Antibody mutations against a UspA domain-containing protein

The surface that the antibody Fv covered on its target, a UspA domain-containing protein, was formed by the ends of two helices, the loops leaving them and the neighbouring strands. It offered a mixture of charged side chains and exposed backbone. All structures and outcomes here were computed, with each verdict resting on a prediction and none on an experiment.

Target sequence: MFNRIMTPVDLAHVDKLERALDCAADLAKHYGLPITYVGVTSSAPGALGHNPKEFSQKLQSFVDGEIDKRGIEATAHTAMANDPATEIDNALIHAIDDTGADLVVMASHLPGAVEYIWPSNGGKIAQHAKCSVMLVRP

Starting antibody: VH: QVKLVESGGGVVQPGRSLRLSCEASGFKNSNAIMHWVRQAPGKGLEWVAVITNDNVYKYYADSVKGRFTISRDNSKNTVFMQMDSLRAEDTAVYYCHRRRWKGGELESYWGQGTLVTVSS VL: DIQMTQSPSTLSASVGDRVTITCRASQSIVDFLAWYQQKAGKAPKLLIYKASTLESGVPSRFSGSGSETDFTLTISSLQPDDVATYYCQQNGQYLRTFGQGTKVEIK

Predicted complex (target, then binder):
């Protein structure tokens, strides 16, 4: 059915991702597949880290926690976006190609610095020719 | 100190059964995905079976489907493989195997193996 | 199942030689490839994961490359301690598959 699962995450709002994370883990175990968790970072300093290396370390710590909590296999993938309003869609679409994902499991709404970006991206991400998308409501 | 120990191997006749055990100790999370891998004498590694953390999802190599059953008891940190209708080609050293993330690195753990010999 | 085709089956080389082992997957596994070393009478030992990342404690003369379907393990300068059988393994699915192995010997 599917061969590669990607799950976008927002490390600043992980408490709002629980249902999407649950769904991704259940599907991963059902299909016998690892999950690639994708975090998007910008070049601007923030609470999650001052550079891509610090962000990636925090993402890896999150992923290690999910592996332990849910008993799955998973990896971390850091993607870059300089302008959140215009680049997060493209960063996630590029990550689909980089990870080889044919299934994306993601929350339908992720609050962030620019709330508008995330909800609109589900439709654009779903139009990617090689990918199915599951949007999980809170 | 992390450790995987297999047991339950032995010499049996074709058509008989054996049950292998793999006991894990020293791991931070006891509920990891666990694999069985076998190696016939003088041959390569062959993946046999996997079980998810919760006894629900199980996958088998075609060569053992319908004859082998993987299971686990998380209260004992032990994974089992029930091997029924054993054949001569099932003769092998059987390893249990798991992977562990540690500080962003992937570590691979294998037991020392237990020998199963199926002969008349 | 994803088939893994490994070559050569046997390789003889002198100490100090550069050794190359190849592995091909029947479909894309992106970078979900591991290399294992197995010495006689021992359990396998992980050398490389994610196609190119060295496991902690593995000598730097080992390296891995490739993605999608074509992968290579390289030993830049063969040492006596490297006499072993080497296996690639796809881990893009919980249902794993191994290559048939490459036995490396010293001339």
């Amino acid at each position: 059915m599917f061969n590669r699962i990607m799950t976008p995450v927002d490390l600043a709002h992980v408490d709002k991702l629980e249902r999407a994370l649950d769904c991704a883990a259940d599907l991963a175990k059902h299909y016998g597949l690892p999950i690639t968790y994708v975090g998007v970072t910008s070049s601007a300093p923030g609470a999650l880290g001052h550079n891509p290396k610090e962000f990636s370390q925090k993402l890896q710590s999150f992923v290690d926690g999910e592996i332990d909590k849910r008993g799955i296999e998973a990896t971390a993938h850091t993607a870059m976006a300089n302008d959140p309003a215009t680049e997060i869609d493209n960063a996630l679409i590029h990550a689909i190609d980089d990870t080889g994902a044919d299934l994306v499991v993601m929350a339908s709404h992720l609050p962030g610095a620019v709330e508008y970006i995330w909800p609109s991206n589900g439709g654009k991400i779903a139009q990617h020719a090689k990918c199915s998308v599951m949007l999980v409501r809170p | 100190q992390v450790k995987l120990v297999e047991s339950g191997g032995g010499v049996v006749q074709p058509g008989r059964s054996l049950r292998l055990s793999c006991e894990a100790s020293g791991f931070k999370n006891s509920n990891a995905i666990m694999h069985w891998v076998r190696q016939a004498p003088g041959k390569g590694l062959e993946w046999v079976a996997v079980i998810t953390n919760d006894n629900v999802y199980k996958y088998y190599a075609d060569s053992v489907k319908g004859r082998f059953t993987i299971s686990r008891d998380n209260s004992k940190n032990t994974v089992f493989m029930q091997m029924d209708s054993l054949r001569a080609e099932d003769t092998a050293v059987y390893y249990c195997h798991r992977r562990r993330w540690k500080g962003g690195e992937l570590e691979s753990y294998w037991g020392q193996g237990t020998l199963v010999t199926v002969s008349s | 199942d994803i088939q893994m085709t490994q070559s050569p089956s046997t390789l003889s080389a002198s100490v100090g030689d550069r050794v190359t082992i190849t592995c091909r997957a029947s479909q894309s596994i992106v970078d979900f490839l591991a290399w294992y070393q197995q010495k006689a009478g021992k359990a396998p030992k992980l050398l490389i994961y994610k196609a190119s990342t060295l496991e902690s404690g593995v000598p730097s003369r080992f390296s891995g490359s490739g993605s999608e379907t074509d992968f290579t393990l390289t030993i830049s300068s063969l040492q006596p301690d490297d006499v072993a059988t080497y296996y690639c393994q796809q881990n893009g699915q919980y249902l794993r598959t191994f290559g048939q192995g490459t036995k490396v010997e010293i001339k």

Numbering runs sequentially along each chain. Antibody residues carry the prefix VH or VL, and residues without a prefix belong to the target.

The first step was VL R96Y, at a CDR-L3 arginine that formed a salt bridge with E73. The mutation was flagged as probably binding more loosely than the running best, here the starting design, and was set aside. The tyrosine found no lasting partner, and contacts with G32, P34 and G71 were lost elsewhere. A neutral ring presumably could not replace a positive charge facing a carboxylate.

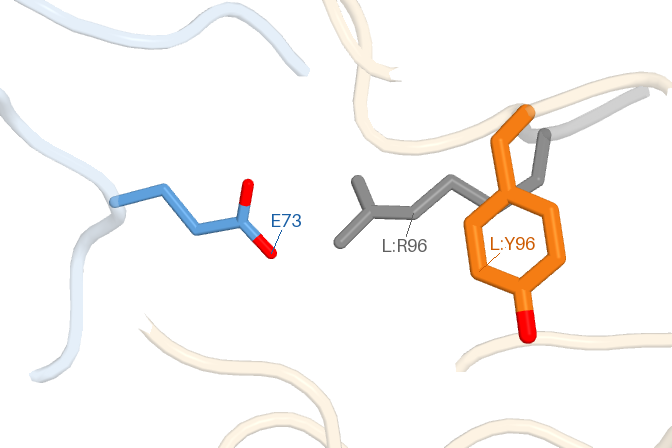
VL R96Y is shown with E73, with the old side chain gray, the new one orange and the target blue. Each close-up shows one of several predicted models, with close polar atoms joined by dashes; a bond that most other predictions lack is treated as absent in the text.

Next came VH T52V, at a CDR-H2 threonine that rested against K29. Should this mutation be made, the prediction ran, recognition would deteriorate sharply, so the threonine stayed. The variant could not be placed reliably on the target. Valine has nearly the shape of threonine but lacks its hydroxyl, which may have supported the loop; the contact with K29 alone did not explain so large an effect.

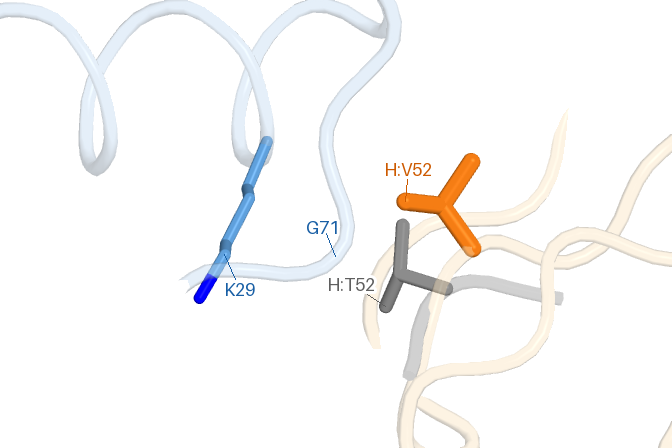
VH T52V is shown with K29 and G71.

The third step was VH Y59D + VL V30G + VL Y94D. VH Y59 hydrogen-bonded to the backbone of K29, H30 and G32, while VL V30 only grazed R4 and T99. VL Y94 lay against G32, L33 and E73 and bonded to the backbone of each. When these mutations were introduced, what we saw was far looser predicted binding, and they were discarded. No dependable complex emerged. Trading two aromatic rings for short, charged side chains was a plausible cause, though no single mutation could be blamed.

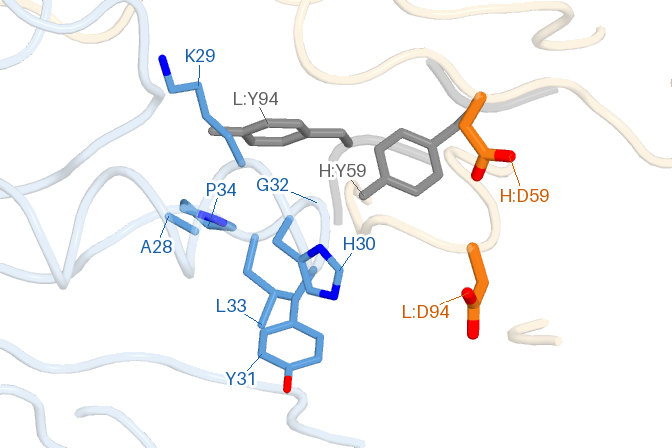
VL Y94D + VH Y59D is shown with A28 through P34, with the variant laid onto the earlier design's pose.

VL Q93R changed a CDR-L3 glutamine that brushed N3, G32 and L33. Its computed consequence was that binding improved, and the variant became the running best. The arginine hydrogen-bonded to N3, although VL Y94 lost its bond to the L33 backbone. The longer side chain, rich in hydrogen-bond donors, probably reached N3 more easily.

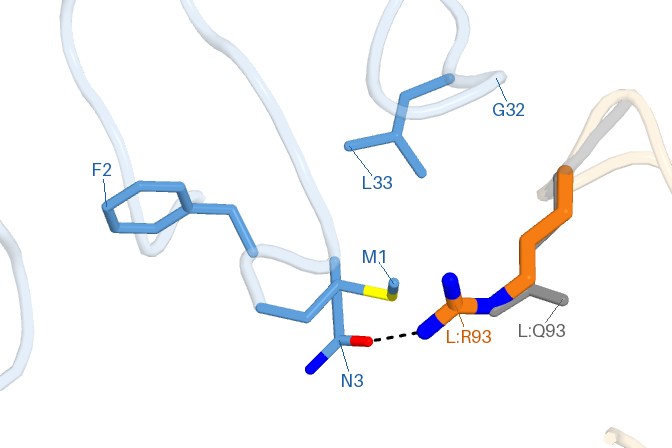
VL Q93R is shown with M1, F2, N3, G32 and L33.

VH I33P replaced a CDR-H1 isoleucine that lay across G71, I72 and E73. It was flagged as probably looser than the running best and was dropped. Proline kept only the contact with G71. Its compact ring seemed unable to reach E73, and it may also have constrained the loop.

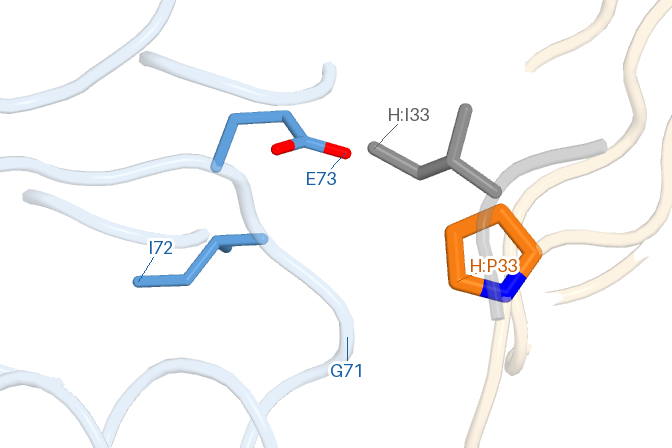
VH I33P is shown with G71, I72 and E73.

VH N29Q lengthened a CDR-H1 asparagine that had no persistent contact with the target. With this mutation, recognition was expected to continue about unaltered, and the running best stood. The glutamine found no partner either, which probably explained the result, although VL Y94 regained its bond to the L33 backbone.

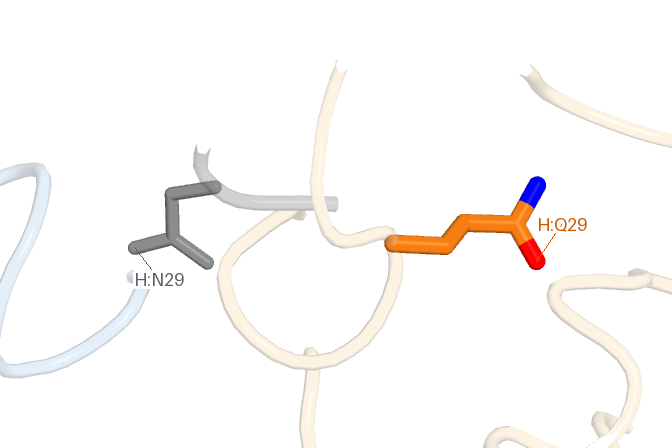
VH N29Q is shown with the old binder laid onto the new pose and no target residue near enough to draw.

The seventh step was VH R99V + VH W101I + VL G92S. In CDR-H3, VH R99 had no stable partner and VH W101 leaned on I67, while in CDR-L3 the backbone of VL G92 hydrogen-bonded to R4. On introducing all three we saw tighter predicted binding, and they entered the running best.

The new residues made only glancing contacts: VH V99 with E73, VH I101 with D64, I67, A74 and T75, and VL S92 with R4, L33 and P34. Elsewhere, VH N29 settled against D68, and VH N31 bonded to the backbone of D68 and K69. Smaller CDR-H3 side chains may have let CDR-H1 approach that helix, but the credit belonged to the set as a whole.

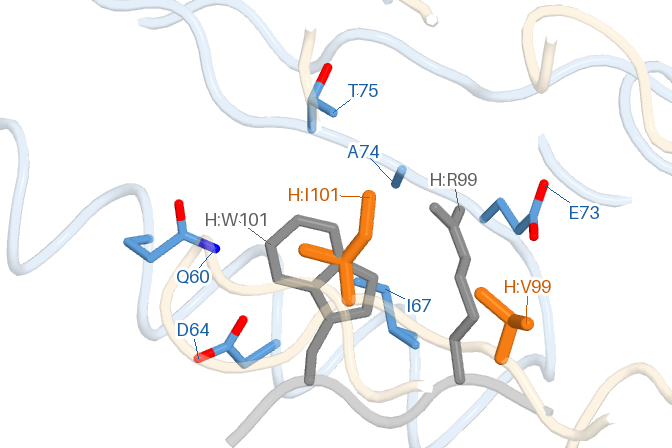
VH W101I + VH R99V is shown with Q60, D64, I67, E73, A74 and T75.

VH S30K altered a CDR-H1 serine that made no regular contact with the target. The modelled consequence was that binding held, and the serine was retained. The lysine also went unpaired, so its charge presumably added little. VH N53 lost its bond to the R70 backbone at no evident cost.

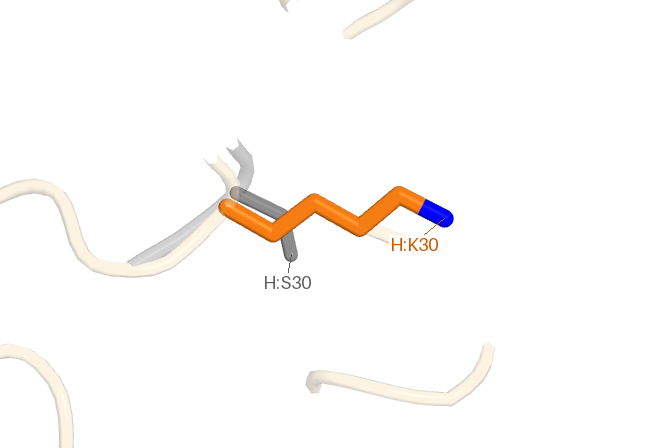
VH S30K is shown with no target residue near enough to draw.

VH K102R exchanged a CDR-H3 lysine that skimmed D64. It was flagged as probably indistinguishable from the running best and was not adopted. The arginine pressed against D64 and D68 and formed a salt bridge with the latter, but VH N29 lost its contact with D68 and VH I33 its contact with I72. The gains and losses may have cancelled.

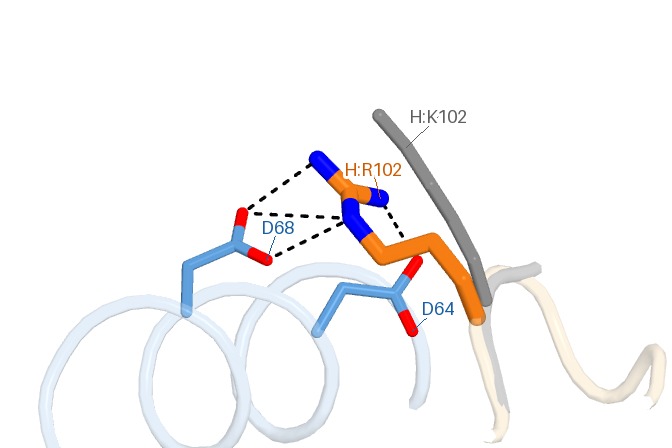
VH K102R is shown with D64 and D68.

VH I33M returned to the CDR-H1 isoleucine, which now sat against I72 and E73. Should methionine take its place, recognition was predicted to continue much as before, and the running best stayed. Methionine packed against E73 alone. Contacts with D68, K69 and R70 were lost elsewhere, while VL Y94 gained one with K29. Set beside proline, this suggested that a hydrophobic side chain able to reach E73 was sufficient.

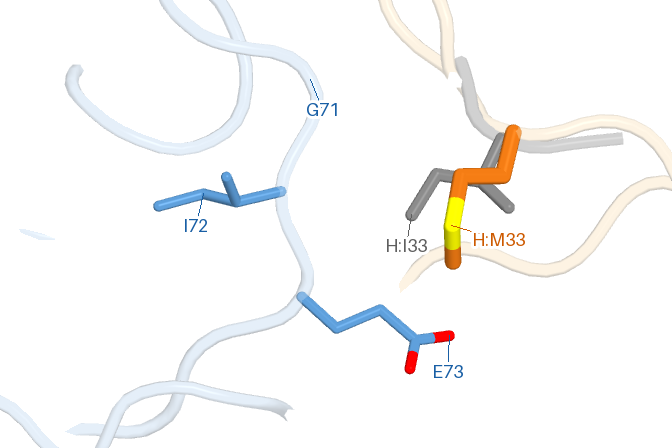
VH I33M is shown with G71, I72 and E73.

The next step was VH N29S + VH N31K + VH N53D. VH N29 rested on D68, VH N31 bonded to the backbone of D68 and K69, and VH N53, in CDR-H2, bonded to K29 and the R70 backbone while touching G71. With these introduced, we saw steady predicted binding, and none was carried forward. VH S29 and VH K31 made only faint contacts around D68, and VL Y94 lost its bond to the E73 backbone. VH D53 stayed against G71 and formed a salt bridge with K29, which perhaps offset the missing hydrogen bonds.

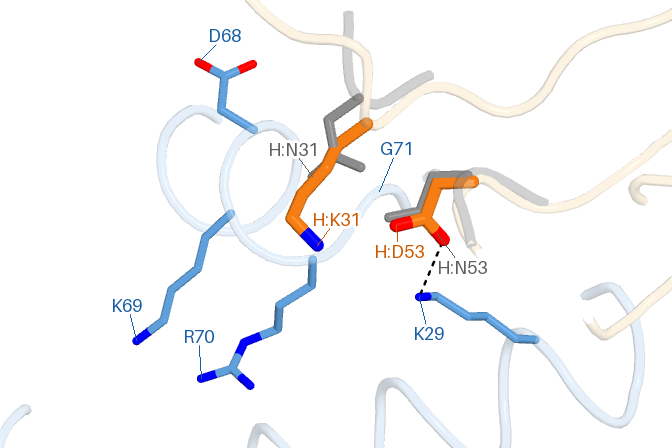
VH N31K + VH N53D is shown with K29 and D68 through G71.

VL Y94V replaced the CDR-L3 tyrosine that covered G32, L33 and E73, bonded to the E73 backbone and shared a main-chain hydrogen bond with G32. The computed consequence was that binding worsened greatly, and the mutation was rejected. Valine kept both interactions with G32 but reached neither L33 nor E73. VH N31 also lost its bonds to D68 and K69, and VH T52 its contact with K29. The large ring therefore seemed to help seat both chains.

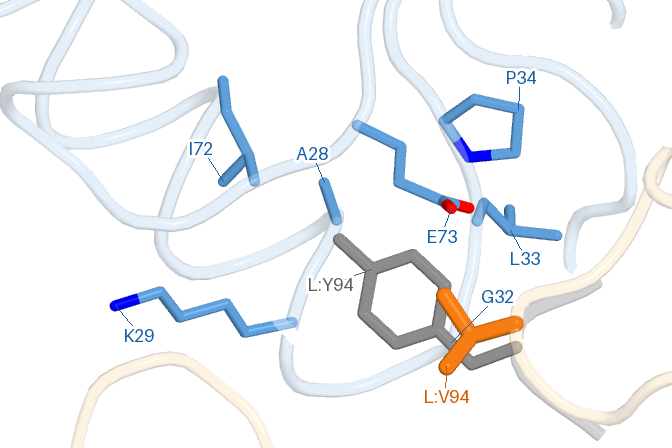
VL Y94V is shown with target residues including G32, L33, P34 and E73.

VH D54R reversed the charge of a CDR-H2 aspartate that formed a salt bridge with K29. It was flagged as probably looser than the running best, and the aspartate remained. The arginine engaged nothing consistently, and new packing of VH I101 against I67 and VL Y94 against K29 did not compensate. The likely cause was the loss of the ion pair, perhaps with repulsion from the lysine.

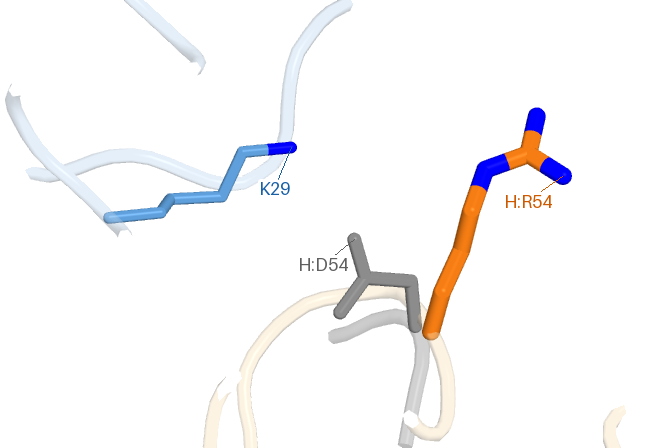
VH D54R is shown with K29.

VL Y94R again changed the tyrosine that lay over G32, L33 and E73 and bonded to the backbone there. With arginine in its place, recognition was expected to deteriorate severely, so the tyrosine was kept. The prediction gave no trustworthy binding arrangement. Taken with valine, this suggested that neither length nor hydrophobicity alone could replace a flat ring tipped with a hydroxyl.

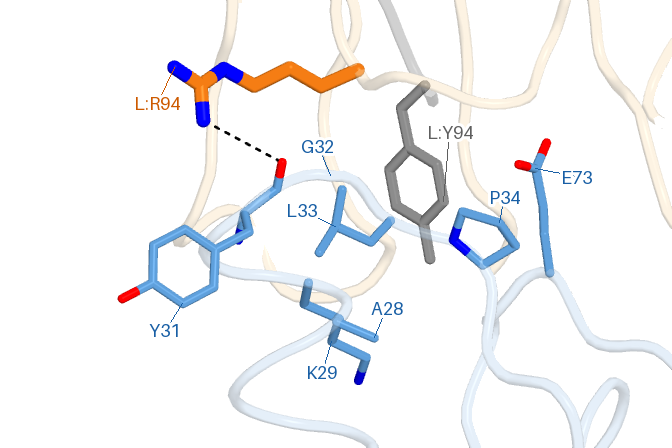
VL Y94R is shown with target residues including K29, G32, L33 and E73.

The best design overall was the one from the seventh step, carrying VH R99V + VH W101I + VL G92S + VL Q93R. It was predicted to bind far better than the start. Its confidently modelled interface also included a salt bridge from VH R100 to D68, a hydrogen bond from the VH G103 backbone to D64, and packing of VL R93 against L33.

Final antibody: VH: QVKLVESGGGVVQPGRSLRLSCEASGFKNSNAIMHWVRQAPGKGLEWVAVITNDNVYKYYADSVKGRFTISRDNSKNTVFMQMDSLRAEDTAVYYCHRVRIKGGELESYWGQGTLVTVSS VL: DIQMTQSPSTLSASVGDRVTITCRASQSIVDFLAWYQQKAGKAPKLLIYKASTLESGVPSRFSGSGSETDFTLTISSLQPDDVATYYCQQNSRYLRTFGQGTKVEIK

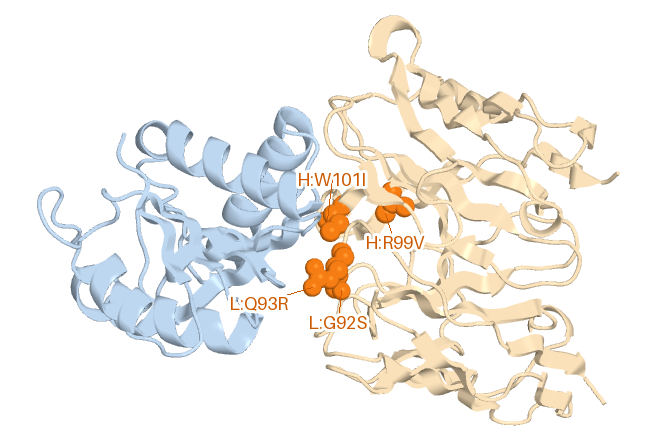
The whole final complex is shown with the target pale blue, the antibody pale orange and the side chains that differ from the start as orange spheres.

Against this target, the predictions favored a tyrosine at VL 94 spanning G32, L33 and E73, a threonine at VH 52 beside K29, and complementary charges, with VL R96 facing E73 and VH D54 facing K29. They also favored isoleucine or methionine at VH 33 and an arginine at VL 93 within reach of N3. VH V99, VH I101 and VL S92 were favored as a set. VH Y59 bonded to exposed backbone from K29 to G32, though its contribution was never isolated.

The mutations tried at VH 29, 30, 31, 53 and 102 made little predicted difference, even when they added a salt bridge. What the predictions disfavored was removing either charge partner, placing proline at VH 33 and, most strongly, giving up the hydroxyl of VH T52 or the ring of VL Y94.